A tryptophan projects from a helix at the binding site of this target, an integrative and conjugative element protein (TIGR02256 family) from Bacillota, possibly a single domain of it. Arginines share its helix, and loops and strands complete the surface. The binder is an 88-residue minibinder. All structures and effects on binding described here are computer predictions, not measurements.

Target sequence: MDYYCENLMIFSIDEIVYQKWTSYIHNYNFEIESGGIIVGKLNPAEKQVIATDITEPQKEDKCTNNAYKRAECGHQEIMDNLWKESGFVKTYIGEWHTHNQRMPHPSWIDRRNWLQISKRKQNSEWLLFVIVGTEQIGVWSVLDGKIVKMEAHDM

Starting binder sequence: SEALAAADRMPIPPNHREFLRRLFRRLDERGFRVTAAEAYGLYAVLLDVIEIYPEPSDEVIESTAQDVMKHYPLMKAHPDFQAAARAQ

A model of the two together, with the target as the first chain:
């Protein structure tokens, strides 16, 4: 499943990751927000970022009815292991969480957080932010300090 | 309402004005009072979402209205809000 925005990269979602997010759509109780990090590979020659793995809530995370606040504990260990096991290819490429909305949209808080993450993270030049709603997912990135919505490529 | 009148006066693109009109109408329907000065402040802190959705669905407008009602104290405290509300 590919997402794109003109003058940015292609975001490709591996089948395993896409199935995990669609499983949330069908099976998850959205009254409590969930989330994690997105792990993937960079293909700069093709201007592509590939989501290969996600993490899910860890022990120190705070999951409430209106927020998901990720702690580093647990997620960092999973990221480190994926990095090593992949031969140092897989890296942090963004974050995901759930919204109790049919068609998900980022809150003002989400937008502030994404802008802050984009200023701090330098391992990947391109960061992707995903919200899983009750019927669909939404994909956003940050281009030149501005949040942009990426569009699904279904042809 | 004061916010709707303010939206009509702002020197902003037509699609931005339409977003604000739809938003303030939803807030009015829910009894959420926005002054004229606060309308300028809200435009400043919501410009990002307005630019993300140049042709917003009803769901985007509703989500934004809920976002405003939930986070209003934080939005009002933001420097961009305060500067815009004061400069009107």

The binder presents its third and fourth helices and the loops that follow them. Its fourth helix lies against the target's Trp108 and His105, while its third meets the target's Arg111 and Ile147. Each mutant is compared with the parent sequence, the best design up to that point. Mutated residues always belong to the binder.

The first mutant has aspartate in place of Glu59, a fourth-helix residue that forms a salt bridge with the target's Arg102. Predicted affinity rises, and Asp59 enters the parent sequence. The shorter side chain keeps the charge but only grazes the target's Arg102, Met103 and His105, so the contacts do not explain the gain.

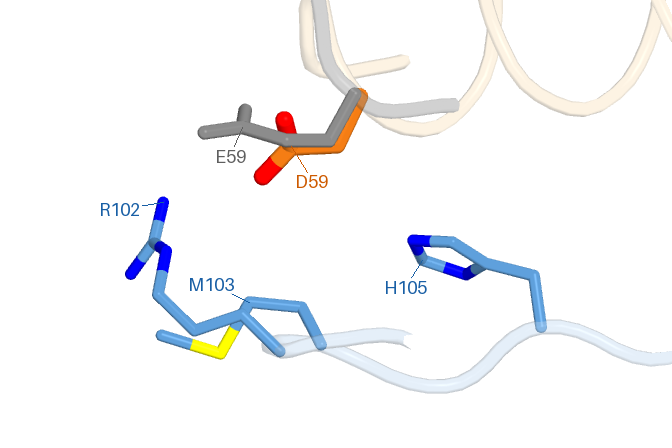
Aspartate (orange) in place of Glu59 (gray), with the target's Arg102, Met103 and His105 in blue. The close-ups each come from a single predicted structure, whose polar contacts are dashed; a bond that most other predictions lack is treated as absent in the text.

The next mutant combines asparagine in place of Ile52, arginine in place of Tyr53, glutamate in place of Asp59 and leucine in place of Lys70. Ile52 rests against the target's Ile147, and the loop residue Tyr53 hydrogen-bonds to the target's His105. Asp59 makes only glancing contacts and Lys70 no steady ones. Predicted affinity falls sharply, with no reliable binding mode, and the parent stands. Losing both a hydrophobic contact and an aromatic ring may be responsible, though no mutation is isolated.

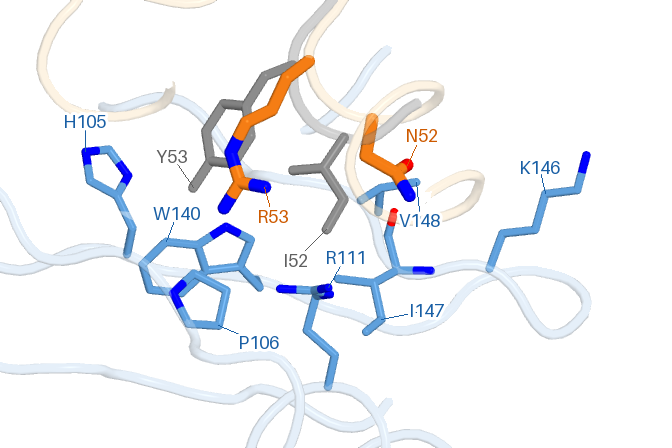
Arginine in place of Tyr53 and asparagine in place of Ile52, overlaid on the parent's pose near the target's His105, Trp140 and Ile147.

Another mutant has alanine in place of Asp48, isoleucine in place of Tyr53, arginine in place of Ser63 and threonine in place of His71. Asp48 pairs with the target's Arg111, Tyr53 and Ser63 both touch its His105, Ser63 hydrogen-bonds to its Gln101, and His71 meets its Ile109. Predicted affinity is far lower, and the set is discarded. The model cannot place the binder with confidence. Arginine may crowd a space suited to serine, but any of the mutations could contribute.

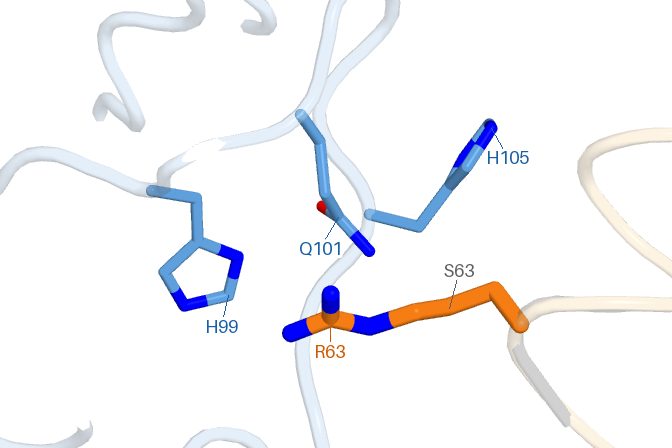
Arginine in place of Ser63, overlaid on the parent's pose beside the target's His99, Gln101 and His105.

In the loop after the fourth helix, His78 lies against the target's Trp108. With aspartate in place of His78, predicted affinity is higher, and the mutation is kept. Asp78 still touches the tryptophan, and the binder's Asp59 now packs against the target's Met103. A negative charge may suit the neighborhood of the target's Arg112, although no salt bridge to it appears.

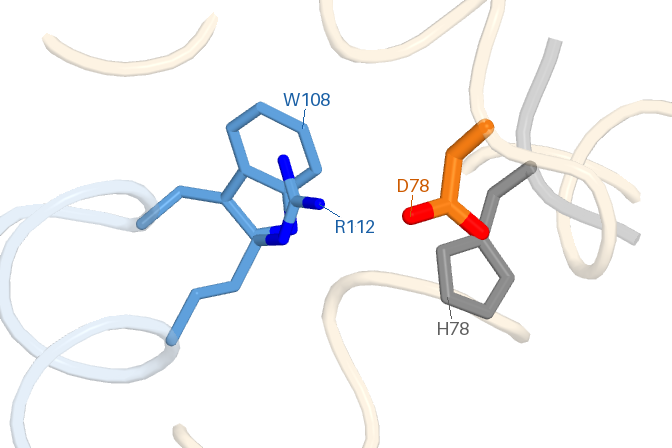
Aspartate in place of His78, with the target's Trp108 and Arg112.

Next come alanine in place of Glu51, leucine in place of Ile52, valine in place of Tyr53 and glutamate in place of Asp67. Glu51 skims the target's Lys146, Ile52 contacts its Ile147, and Tyr53 hydrogen-bonds to its His105 and Trp140. Asp67, on the fourth helix, bonds to the backbone of the target's Trp108 and forms a salt bridge with its Arg111. Predicted affinity falls steeply, so the parent is retained. No dependable complex emerges. Valine cannot make the tyrosine's hydrogen bonds, and glutamate may overshoot the backbone, but these effects cannot be separated.

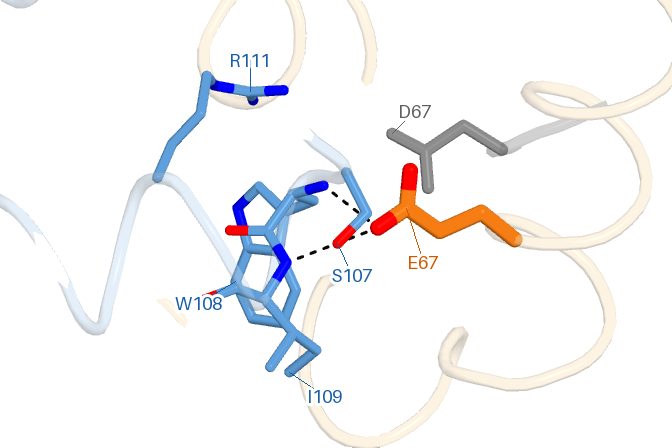
Glutamate in place of Asp67, with the target's Ser107, Trp108, Ile109 and Arg111.

A single mutation puts glutamine in place of Asp78, which borders the target's Trp108. Predicted affinity is much lower, the binder's position becomes uncertain, and aspartate stays. Lost charge alone is an unlikely cause, since histidine also supports a complex here. The longer, more flexible glutamine may fit this loop poorly.

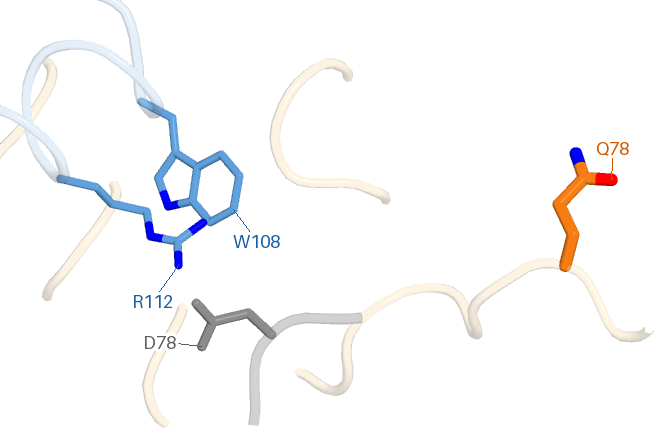
Glutamine in place of Asp78, overlaid on the parent's pose by the target's Trp108 and Arg112.

The following mutant carries arginine in place of Leu46, aspartate in place of Glu51, phenylalanine in place of Tyr53 and glutamate in place of Asp59. Leu46 and Glu51 brush the target's Arg111 and Lys146, respectively. Tyr53 bonds to its His105 and Trp140, and Asp59 by now pairs with its Arg102. There is a large fall in predicted affinity, and none of these mutations is kept. With no trustworthy pose, the cause is open: phenylalanine lacks the tyrosine's hydroxyl, and the new arginine may repel the target's Arg111.

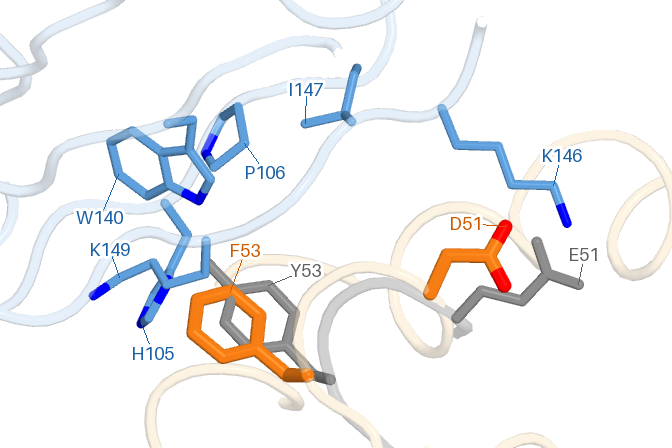
Phenylalanine in place of Tyr53 and aspartate in place of Glu51, overlaid on the parent's pose near the target's His105, Trp140 and Lys146.

Val45, on the third helix, makes only faint contact with the target's Trp108 and Arg111. Leucine in place of Val45 leaves predicted affinity about the same, and the parent is unchanged. The leucine reaches the tryptophan, but the binder's Asp59 loses its packing against the target's Met103, perhaps offsetting the benefit.

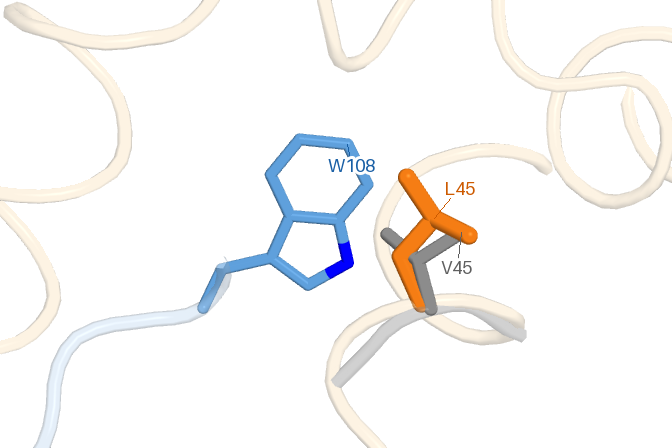
Leucine in place of Val45, with the target's Trp108.

Also on the third helix, glutamate is tried in place of Asp48, which lies along the target's Arg111 and forms a salt bridge with it. Predicted affinity falls a long way, and the mutation is dropped. No well-defined complex is found. The charge is conserved, so the extra methylene may carry it to an unfavorable spot.

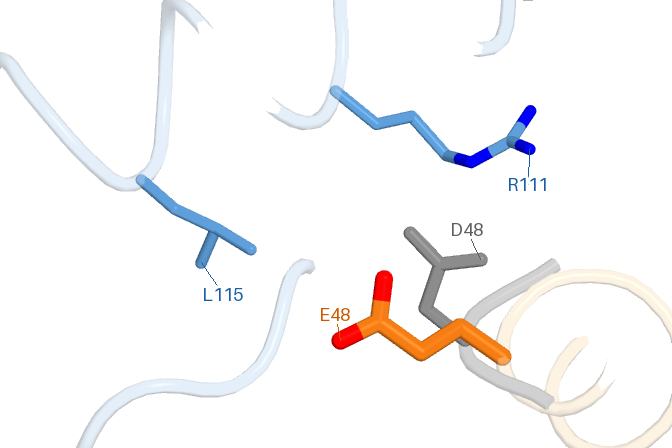
Glutamate in place of Asp48, with the target's Arg111 and Leu115.

A further mutant has arginine in place of Val49, alanine in place of Glu51, leucine in place of Ile52 and threonine in place of Asp67. Val49 and Asp67 both contact the target's Arg111, Asp67 also holds the backbone of its Trp108, Glu51 grazes its Lys146, and Ile52 meets its Ile147. Predicted affinity is far lower, and the parent remains. The binding mode is unresolved, but together the mutations add a positive charge and remove a negative one beside the target's arginine, which plausibly causes repulsion.

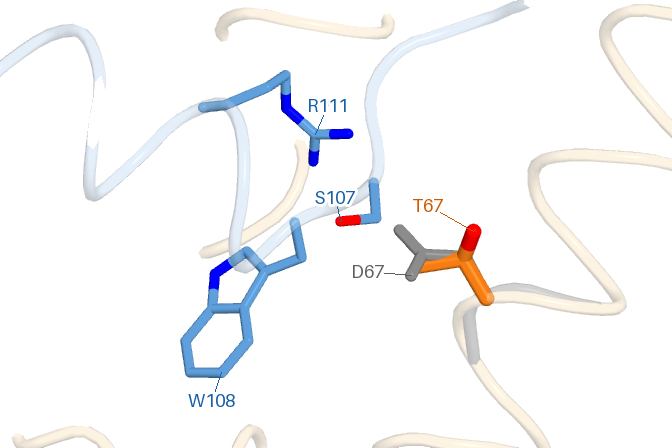
Threonine in place of Asp67, overlaid on the parent's pose with the target's Ser107, Trp108 and Arg111.

Glutamate in place of Asp59 is now tested alone, where the aspartate pairs with the target's Arg102 and touches its Met103. Predicted affinity falls, so Asp59 is retained. Glutamate makes the same contacts, which therefore cannot explain the difference. The result agrees with the first mutant, and the shorter acid may simply cost less to hold in position.

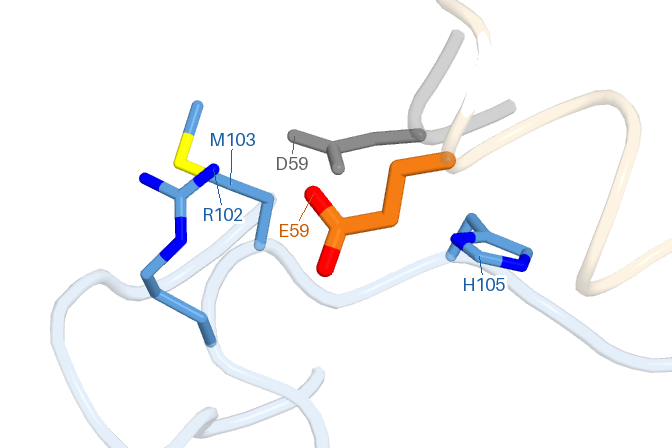
Glutamate in place of Asp59, with the target's Arg102, Met103 and His105.

Back on the third helix, asparagine goes in place of Leu46, which scarcely reaches the target's Arg111. Predicted affinity rises, and Asn46 joins the parent sequence. The asparagine hydrogen-bonds to that arginine. Its amide oxygen can accept a bond from a guanidinium group, as leucine cannot, which probably accounts for the gain.

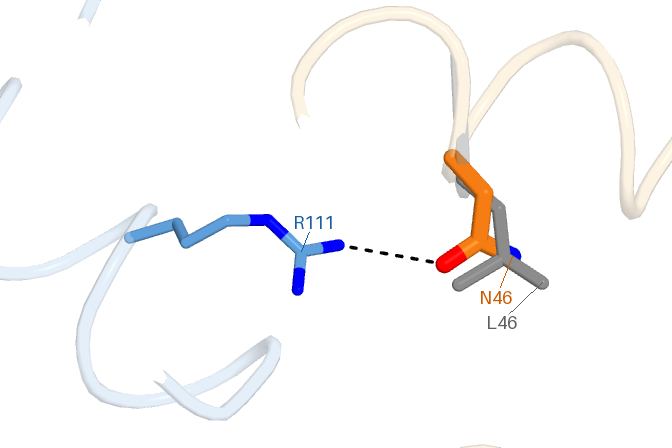
Asparagine in place of Leu46, with the target's Arg111.

Alanine in place of Val45 trims a side chain that lightly touches the target's Trp108 and Arg111. Predicted affinity is essentially unchanged, and the mutation is not adopted. The backbone of Ala45 hydrogen-bonds to the tryptophan, while the binder's Tyr53 loses its bond to the target's Trp140. Since leucine is also neutral, size seems to matter little here.

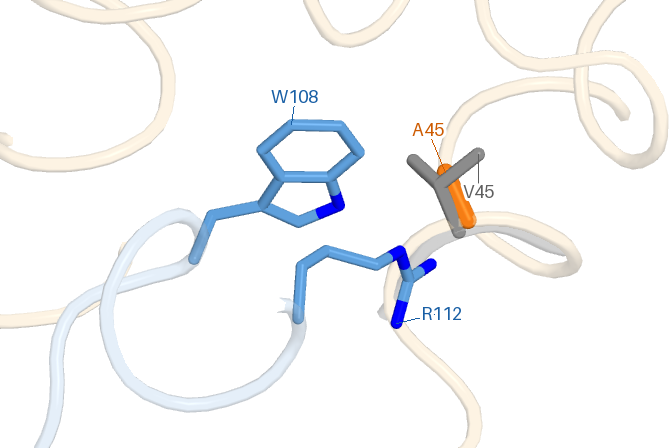
Alanine in place of Val45, with the target's Trp108 and Arg112.

On the fourth helix, Lys70 now leans against the target's Asn66. With threonine in place of Lys70, predicted affinity holds roughly level, and lysine stays. Threonine makes no lasting contact, suggesting that the lysine's contribution is small.

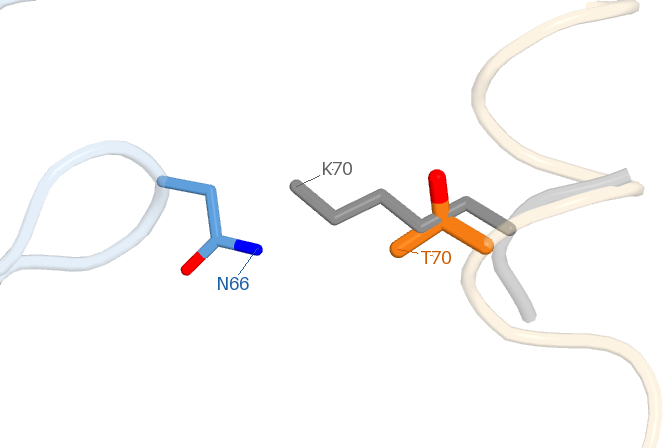
Threonine in place of Lys70, with the target's Asn66.

Another combination has leucine in place of Val45, glutamine in place of both Asp48 and Val49, and lysine in place of Ala77. Val45 grazes the target's Trp108 and Arg111, Asp48 and Val49 both lie against that arginine, the former in a salt bridge, and Ala77 has no steady contact. Predicted affinity is higher, and this mutant becomes the parent sequence.

Gln48 now packs against the target's Leu115 and hydrogen-bonds to the backbone of its Gly145 and Ile147. Gln49 and the backbone of Leu45 bond to the target's Arg111, Leu45 and the binder's His71 reach its Trp108, and Lys77 stays clear. These gains apparently outweigh the loss of the salt bridges from positions 48 and 67 and of the bond from Tyr53 to the target's Trp140. Glutamine is as long as glutamate but is neutral and can donate hydrogen bonds, which may explain their different fates at position 48. No single mutation can be credited, however.

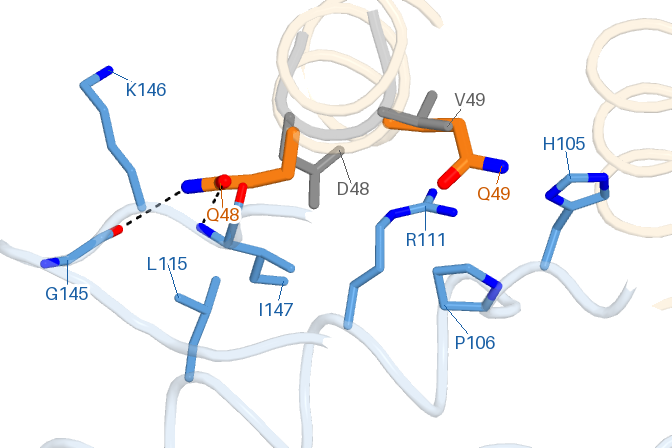
Glutamine in place of Asp48 and Val49, with target residues including Arg111, Leu115, Gly145 and Ile147.

This mutant is the best overall, with a confidently modelled interface and a predicted affinity far higher than that of the starting binder.

Final binder sequence: SEALAAADRMPIPPNHREFLRRLFRRLDERGFRVTAAEAYGLYALNLQQIEIYPEPSDDVIESTAQDVMKHYPLMKKDPDFQAAARAQ

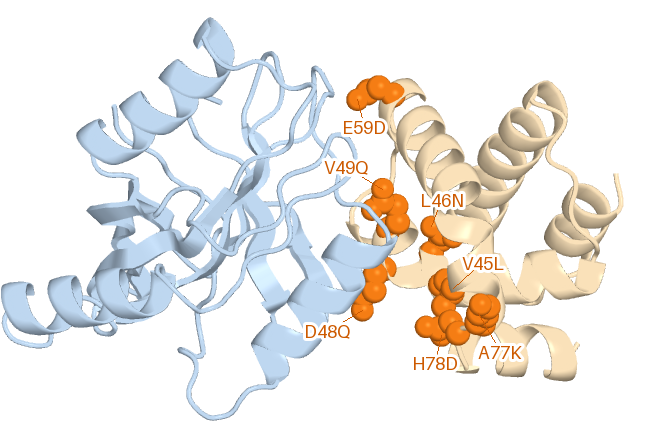
The final complex, with the target pale blue, the binder pale orange and side chains that differ from the start as orange spheres.

The predictions favor a binder that surrounds the target's Trp108, here with Leu45, His71, Leu74, Met75 and Asp78, while Asp67 bonds to the tryptophan's backbone. They favor neutral amides at binder positions 46 and 49 as partners for the target's Arg111 and, in that company, glutamine at 48 to reach the target's backbone. Aspartate is preferred at 59 and 78, whereas 45 and 70 tolerate change.

The binder's Tyr53, Val60 and Ser63 cover the target's His105, and Ile52 meets its Ile147. Ile52, Tyr53, Ser63 and Asp67 are best left alone, though they are altered only in combinations, all with much lower predicted affinity. The models disfavor glutamate at 48 or 59, glutamine at 78 and, less certainly, added positive charge near the target's Arg111.